Engineer: The target is an Hpt domain-containing protein from Rhodobacterales, possibly a single domain of it. The site is mostly helical, with some loop and strand residues, and the binder is a nanobody.

Target sequence: MWGTKMVVVKLRPDGAVQVDRDRLDQLYGQLGASGADGVVSRAMEELAVRLAKVESSYRKGQFEDLQRAARSMVAISEQIGMVSFARVASDVNELALSDDGTALAACVERLMRIGENSLLAVWDLQGASL

Starting nanobody: EVQLVESGGGVVQPGGSLRLSCAASGFTISNFKLYWYRQAAGIERELIASINIQGVAKYVDSVKGRFTISRDNSENTMYLQMNSLRAEDTGLYYCTALRIRLGSTPDLIQIEYWGQGTLVTVSS

Predicted starting complex, target first:
Amino acid sequence: MWGTKMVVVKLRPDGAVQVDRDRLDQLYGQLGASGADGVVSRAMEELAVRLAKVESSYRKGQFEDLQRAARSMVAISEQIGMVSFARVASDVNELALSDDGTALAACVERLMRIGENSLLAVWDLQGASL
Amino acid sequence: EVQLVESGGGVVQPGGSLRLSCAASGFTISNFKLYWYRQAAGIERELIASINIQGVAKYVDSVKGRFTISRDNSENTMYLQMNSLRAEDTGLYYCTALRIRLGSTPDLIQIEYWGQGTLVTVSS
């Protein structure tokens, strides 16, 4: 009996994020533990770099750079099942070149918070071998 | 400042039980994976149990079924219940806490804290 299952991962009372556990399980099944751990770890490192780029680009008014980082984060986060991260990154991508600065500011703030919580959630789900 | 303090160690006969505590201060354990290690004289330090942020516990085969790791985030404390103790369980027991976060340079950094250990002696 199979099915796609979304799980809510609560890291703090106010920091819940959604991770697609079936997507991660598929990666582990396809690549083996060592291969999947490598892909997931590289993706998390690339997301961390792009979160810093989003923060700095927003602060400096470099909105085309902001949009490129956000778009890239959608692709990377989807690959490793970070559902909440991908959704908020997509919102930043859509708003980056808009004239709604209040909405953009709110979405960038959410992206930074959800991004860090999503990285922690996926790191927590990676198998530490005993 | 930041501390992990183990307690509950002692001398016990084979077949007995002990409950270890690992109390954290200076930080909250809610975003940390938590671990118990032990070290017997003349042997490398051994990871024996882990409990992740979501509360999923894992054990090495030698303690599985006898030891139970748990966490209480509201009391900022982790526990190890040790039952059916054997002579080979004798050693110094350490707790650790590990997490990641975004660093000030765009990187992920690991934060790792260790306790000083509590001694468990299983002897007749």
């Amino acid at each position: 009996m199979w099915g796609t299952k979304m799980v809510v991962v609560k890291l703090r009372p106010d920091g819940a994020v959604q991770v697609d556990r079936d997507r991660l399980d598929q990666l582990y099944g396809q690549l083996g533990a060592s291969g999947a751990d490598g892909v997931v770890s590289r993706a998390m490192e690339e997301l961390a770099v792009r979160l810093a780029k989003v923060e700095s680009s927003y602060r400096k008014g470099q909105f085309e750079d902001l949009q490129r980082a956000a778009r890239s984060m959608v692709a990377i986060s989807e690959q490793i099942g970070m559902v909440s991260f991908a959704r908020v990154a997509s919102d930043v991508n859509e708003l980056a070149l808009s004239d709604d600065g209040t909405a953009l500011a709110a979405c960038v703030e959410r992206l930074m918070r959800i991004g860090e919580n999503s990285l922690l959630a996926v790191w927590d789900l990676q198998g530490a071998s005993l | 400042e930041v501390q992990l303090v183990e307690s509950g160690g002692g001398v016990v006969q084979p077949g007995g039980s002990l409950r270890l505590s690992c109390a954290a201060s200076g930080f909250t354990i809610s975003n940390f994976k938590l671990y118990w290690y032990r070290q017997a004289a003349g042997i490398e330090r051994e990871l024996i149990a882990s409990i992740n942020i979501q509360g999923v516990a894992k054990y090495v085969d030698s303690v599985k079924g006898r030891f139970t790791i748990s966490r209480d985030n509201s009391e900022n404390t982790m526990y190890l219940q040790m039952n059916s103790l054997r002579a080979e369980d004798t050693g110094l027991y350490y707790c650790t806490a590990l997490r990641i976060r975004l660093g000030s340079t765009p990187d992920l950094i690991q934060i790792e804290y260790w306790g000083q250990g509590t001694l468990v002696t299983v002897s007749s």

Where does the nanobody sit?

Analyst: Structures and outcomes here are all computed from predicted complexes, not measured. Numbering runs sequentially along each chain, without an antibody scheme. CDR3 lies against target Met44, Ala48, Val49, Leu51, Glu116, Leu120 and Trp123. CDR1 and CDR2 meet target Leu120, Trp123 and Asp124, while binder Leu47 and Lys58 contact target Leu130.

Engineer: What does p.Asn31Arg/p.Asp107Pro do, in CDR1 and CDR3?

Analyst: This design is expected to be a stronger binder and becomes the parent, the base for further mutations. Arg31 keeps asparagine's contact with target Leu120, hydrogen-bonds to Asn117 and lies against Arg12 despite their like charges. Pro107 rests on target Ala48 and Val49, where aspartate has no steady contact. The pose also shifts, and neither mutation can be credited alone.

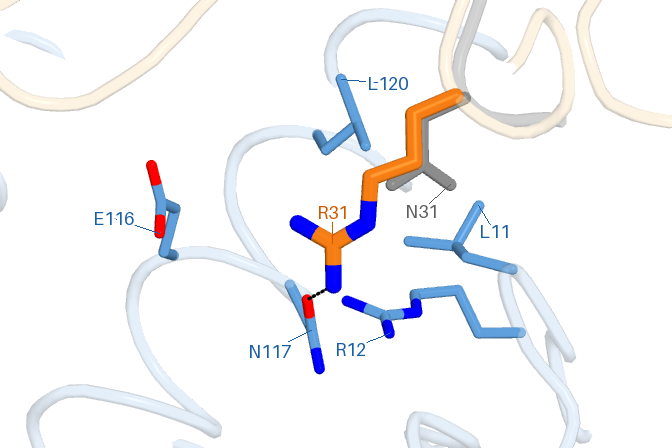
The p.Asn31Arg site, with the old side chain gray, the new one orange, and target residues, including Arg12, Asn117 and Leu120, blue. These views use one predicted model apiece and draw its polar contacts as dashes; a bond that most other predictions lack is treated as absent in the text.

Engineer: And p.Asn52His, in CDR2?

Analyst: Predicted binding is about the same, so the parent stays. Histidine keeps the hydrogen bond to the backbone of target Asp124 but loses the one to its side chain, which therefore seems dispensable.

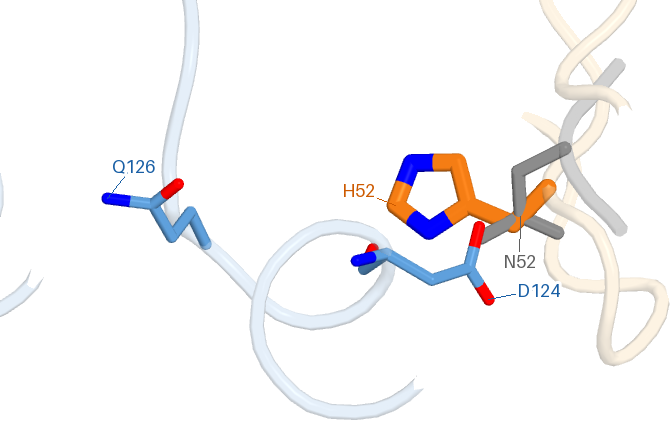
The p.Asn52His mutation beside target Asp124 and Gln126.

Engineer: What about two glycines, p.Asn52Gly/p.Pro107Gly?

Analyst: By the model, it is about as likely to bind as the parent, which is kept. Gly52 loses the hydrogen bonds to target Asp124, and Gly107 only grazes Ala48 and Val49. New contacts may compensate: binder Ile53 meets target Trp123, and the backbone of binder Leu108 bonds to target Glu45.

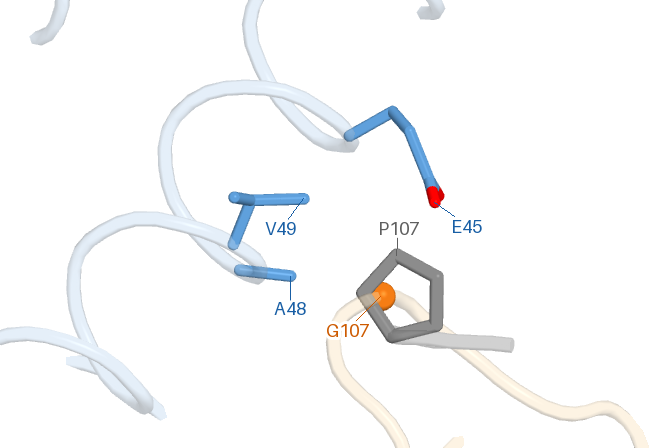
The p.Pro107Gly mutation with target Glu45, Ala48 and Val49.

Engineer: How does p.Lys33Thr/p.Leu98Tyr fare, in CDR1 and CDR3?

Analyst: It is far less likely to bind, by the model, and is dropped. In the parent, both residues lie against target Trp123, and Lys33 also bonds to its backbone and contacts Asp124. A shorter residue and a bulkier one may spoil that fit, but no reliable pose emerges to show how.

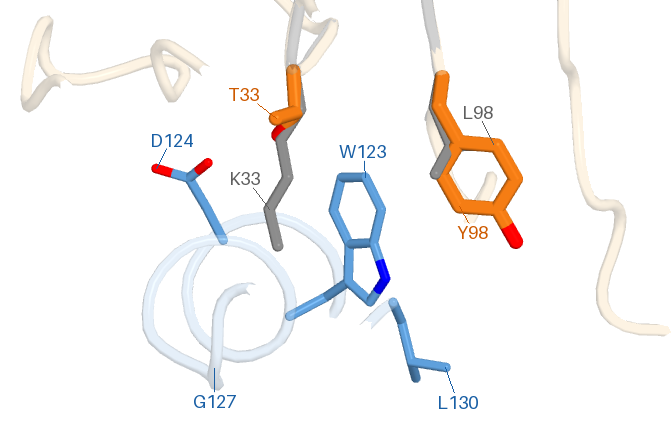
The p.Lys33Thr/p.Leu98Tyr design laid onto the parent's pose, with target Trp123, Asp124 and Leu130.

Engineer: What comes of p.Leu108Val, in CDR3?

Analyst: A weaker binder is expected, so leucine stays. It reaches target Met44, Glu45 and Ala48, whereas valine only brushes Ala48, probably because it is too short. Elsewhere, binder Arg101 gains a salt bridge with target Glu116, and binder Arg31 leaves target Arg12.

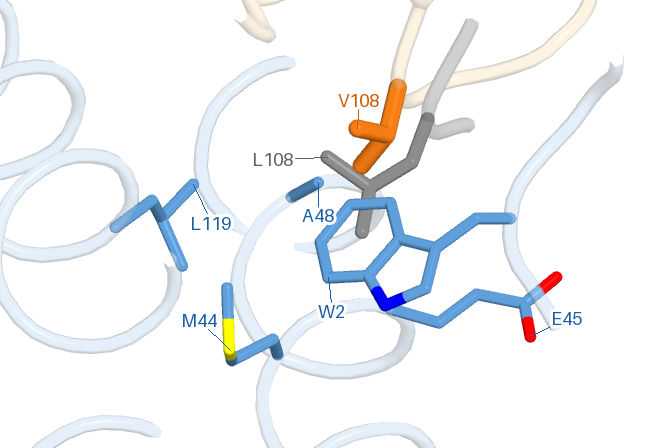
The p.Leu108Val mutation near target Met44, Glu45 and Ala48.

Engineer: And p.Ser50Met/p.Asn52Ser, both in CDR2?

Analyst: The model makes this design more likely to bind, and it is the new parent. Met50 reaches target Ala128, where serine has no lasting contact. Ser52 gives up the hydrogen bonds to target Asp124, and binder Arg31 loses contact with target Arg12. Added nonpolar contact may outweigh those losses, though the mutations are not tested separately.

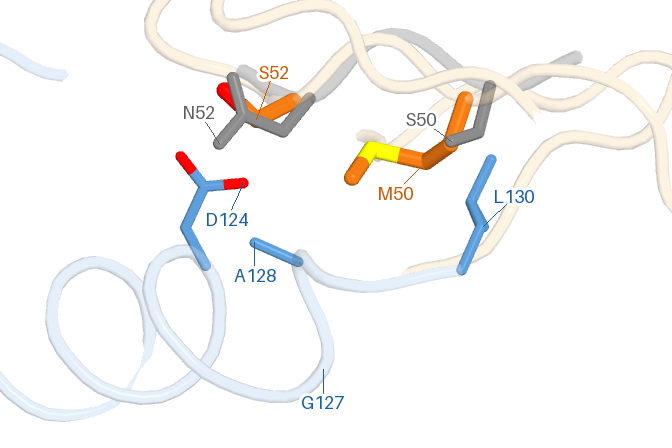
The p.Ser50Met/p.Asn52Ser pair with target Asp124, Ala128 and Leu130.

Engineer: What happens with p.Leu108Tyr?

Analyst: It is expected to be a much weaker binder and is set aside. Tyrosine lies against target Glu45 instead of Ala48. Binder Leu102 also loses Ala48, and binder Arg31 loses target Asn117 and Leu120, although binder Ile53 gains target Trp123. The large ring seems to disturb the interface well beyond its own position.

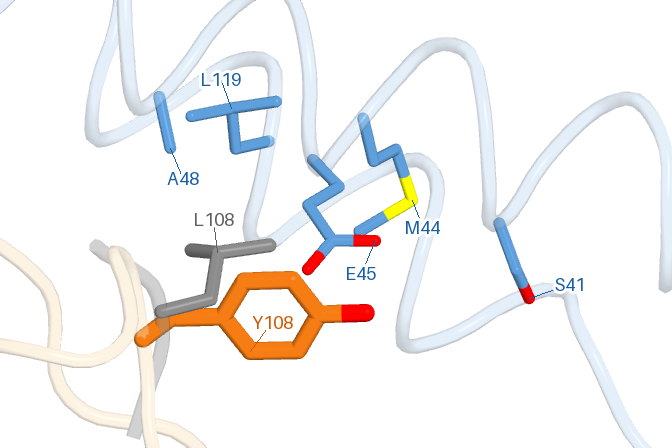
The p.Leu108Tyr mutation among target Met44, Glu45 and Ala48.

Engineer: And p.Leu108Lys?

Analyst: Binding is far less likely, by the model, so the parent stands. Leucine contacts target Ala48, while the lysine design cannot be placed with confidence. A charge may suit this partly nonpolar spot poorly, even with target Glu45 nearby.

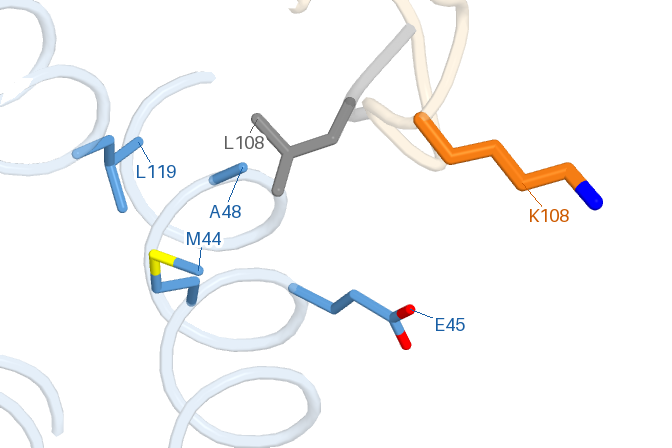
The p.Leu108Lys mutation with target Met44, Glu45, Ala48 and Leu119.

Engineer: What does p.Arg99Thr do, in CDR3?

Analyst: A stronger binder is expected, and it takes over as parent. Arginine only skims target Glu116 and Trp123, and threonine only skims Leu120 and Trp123, so the effect looks indirect. Binder Arg31 gains a salt bridge with target Glu116 and regains Arg12, while binder Ile100 loses target Leu119. Removing one arginine may free the glutamate to pair with another.

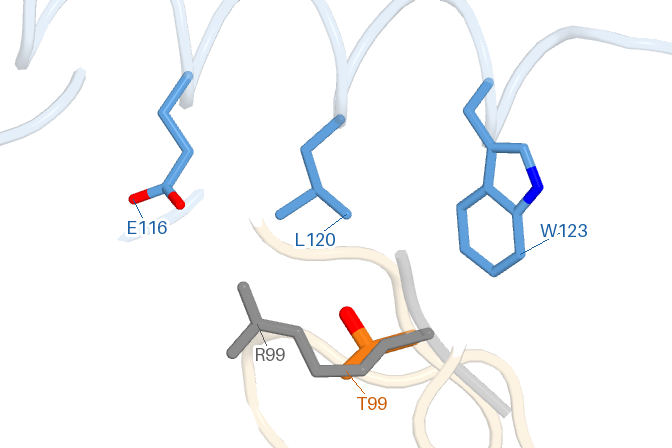
The p.Arg99Thr mutation near target Glu116, Leu120 and Trp123.

Engineer: How about p.Arg31Ala?

Analyst: That design is less likely to bind, by the model, and Arg31 is retained. Alanine hardly reaches target Leu11, Arg12 and Leu120. It makes neither the salt bridge to Glu116 nor the hydrogen bond to Asn117, which probably costs more than binder Lys58 gains by bonding to the backbone of target Ala128.

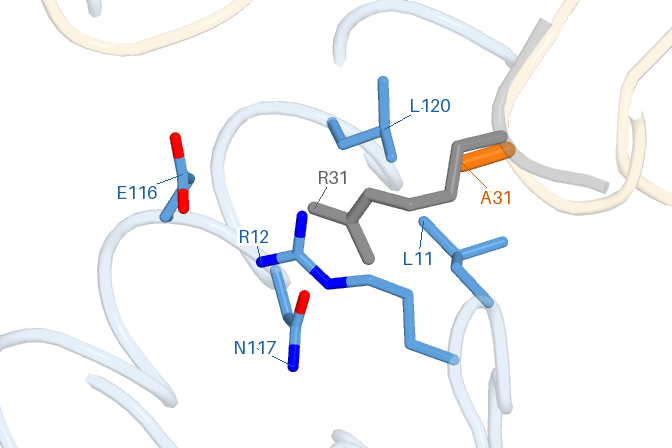
The p.Arg31Ala mutation with target Arg12, Glu116, Asn117 and Leu120.

Engineer: And p.Leu98Ile/p.Leu102Trp, both in CDR3?

Analyst: It is expected to be a weaker binder and is not carried forward. Ile98 still contacts target Trp123. Trp102 keeps target Ala48 and Glu116 and trades Leu51 for Ala52 and Met112, but its backbone no longer bonds to Glu116. Binder Arg31 also loses target Arg12. The bulky ring may displace the loop, though either mutation could be responsible.

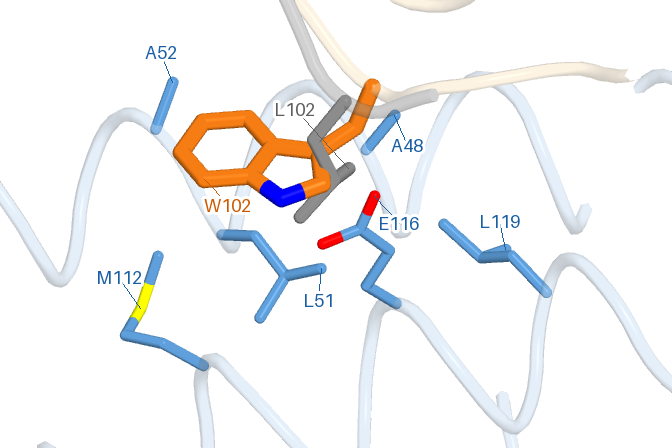
The p.Leu102Trp mutation among target Ala48, Leu51, Ala52, Met112 and Glu116.

Engineer: What about p.Tyr59Asn, in CDR2?

Analyst: Expected binding is essentially unchanged, and the parent remains. Either residue only grazes target Leu130. Binder Lys58 and Ile100 pick up target Ala128 and Leu119 respectively, while binder Arg31 loses target Arg12.

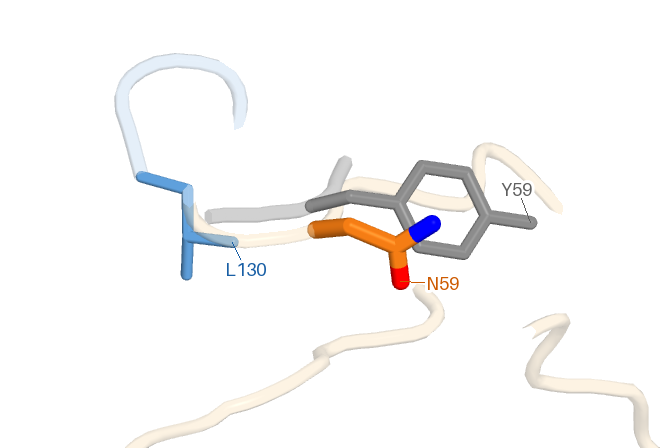
The p.Tyr59Asn mutation beside target Leu130.

Engineer: How does p.Lys33Arg/p.Leu98Pro do?

Analyst: The model finds it much less likely to bind, so it is discarded. Both parent residues contact target Trp123, and this design has no dependable pose. Proline could distort the base of CDR3, or arginine could fit poorly, but the two effects cannot be separated.

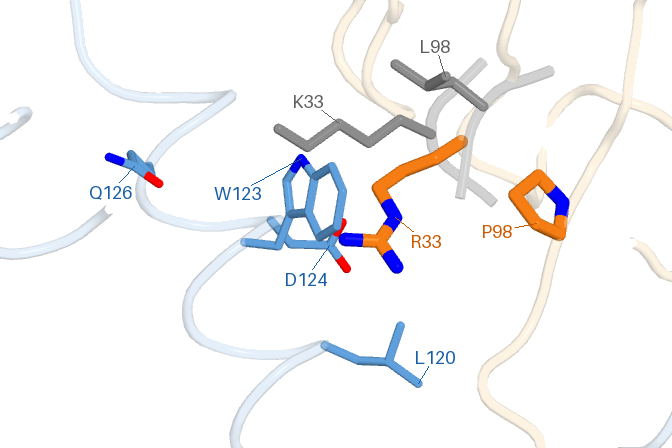
The p.Lys33Arg/p.Leu98Pro pair with target Leu120, Trp123 and Asp124.

Engineer: And p.Thr28Ile/p.Arg101Lys, in CDR1 and CDR3?

Analyst: It is expected to bind about as well as the parent, which stays. Neither residue at 28 has a steady target contact. Lys101 loses arginine's salt bridge with target Glu116, and binder Arg31 leaves target Arg12, so neither interaction appears essential.

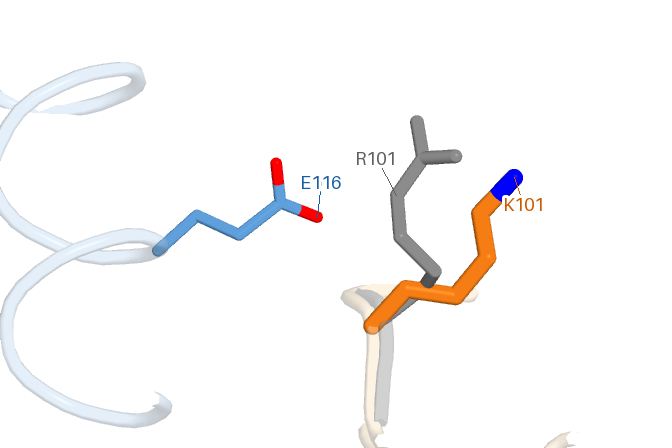
The p.Arg101Lys mutation next to target Glu116.

Engineer: What comes of p.Arg31Gln/p.Leu102Gly?

Analyst: A far weaker binder is expected, and neither mutation is kept. Gln31 still contacts target Arg12 and Leu120 but loses the polar links to Glu116 and Asn117. Gly102 loses target Ala48 and Leu51, along with the backbone bond to Glu116. Both sets of losses plausibly contribute.

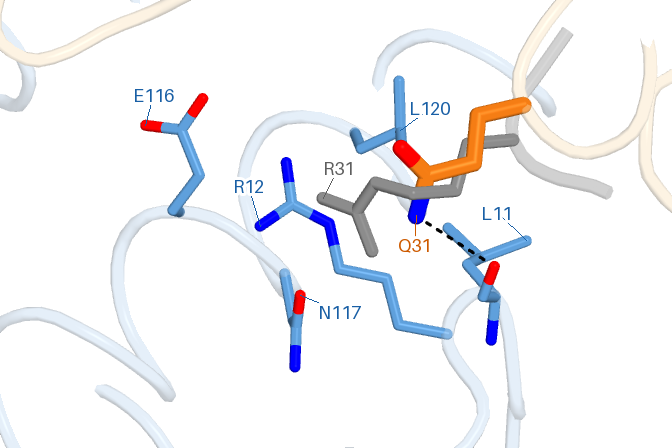
The p.Arg31Gln mutation near target Arg12, Glu116, Asn117 and Leu120.

Engineer: What does p.Tyr59Met do?

Analyst: The modelled chance of binding hardly moves, so tyrosine stays. Methionine likewise just brushes target Leu130, suggesting a peripheral position. Binder Lys33 adds a hydrogen bond to the backbone of target Gln126, and binder Ile100 meets target Leu119, without evident benefit.

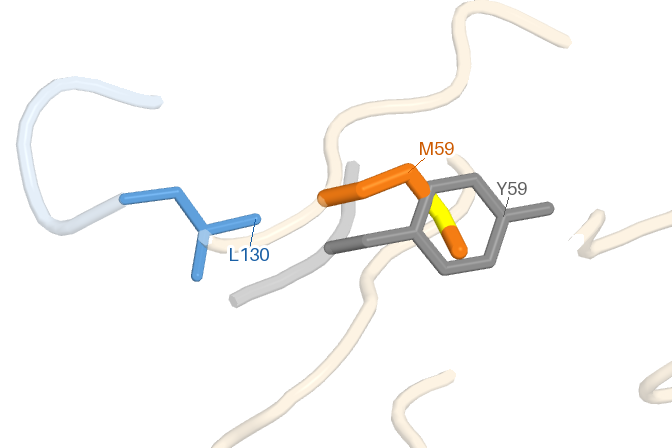
The p.Tyr59Met mutation with target Leu130.

Engineer: And p.Ser52Asn/p.Gln110Ile, in CDR2 and CDR3?

Analyst: It is about equally likely to bind, by the model, and the parent holds. Serine scarcely touches target Asp124, whereas Asn52 rests against it and bonds to its backbone. Position 110 makes no steady contact either way. Binder Lys33, Lys58 and Ile100 also gain contacts, so the contacts do not explain the level result.

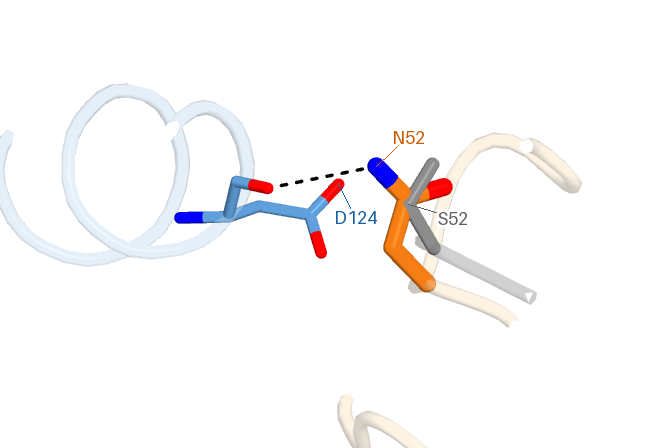
The p.Ser52Asn mutation beside target Asp124.

Engineer: Which design is best overall?

Analyst: The one carrying p.Asn31Arg/p.Ser50Met/p.Asn52Ser/p.Arg99Thr/p.Asp107Pro. It is expected to be a far stronger binder than the start, and its interface is predicted with confidence. Met50 now lies against target Leu130, as do binder Leu47, Lys58 and Val60.

Its sequence: EVQLVESGGGVVQPGGSLRLSCAASGFTISRFKLYWYRQAAGIERELIAMISIQGVAKYVDSVKGRFTISRDNSENTMYLQMNSLRAEDTGLYYCTALTIRLGSTPPLIQIEYWGQGTLVTVSS

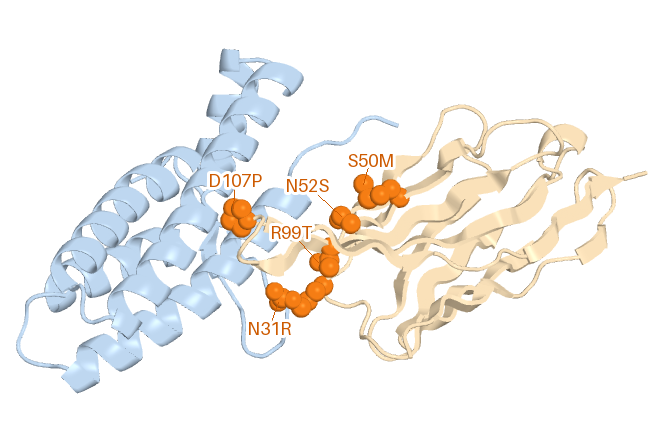
The whole final complex, with the target pale blue, the binder pale orange and side chains that differ from the start as orange spheres.

Engineer: What does this target want from a binder?

Analyst: The predictions favor arginine at binder position 31, reaching target Glu116 and Asn117, and threonine over arginine at 99. On the nonpolar patch around target Ala48, they favor leucine at 108 over shorter, aromatic or charged replacements. They also favor keeping binder Leu102 on that patch, and Lys33 and Leu98 against target Trp123, though that evidence comes from paired mutations.

Binder Met50 and Pro107 add nonpolar contact, but their individual worth is unresolved. Binder Ile53, Gln54 and Ile100 cover target Leu120, Trp123 and Asp124 and go untested. Binder positions 28, 52, 59, 101 and 110 tolerate the replacements tried. The predictions argue against stripping the long charged side chain from 31, resizing the leucines at 102 and 108, or remodelling both 33 and 98 at once.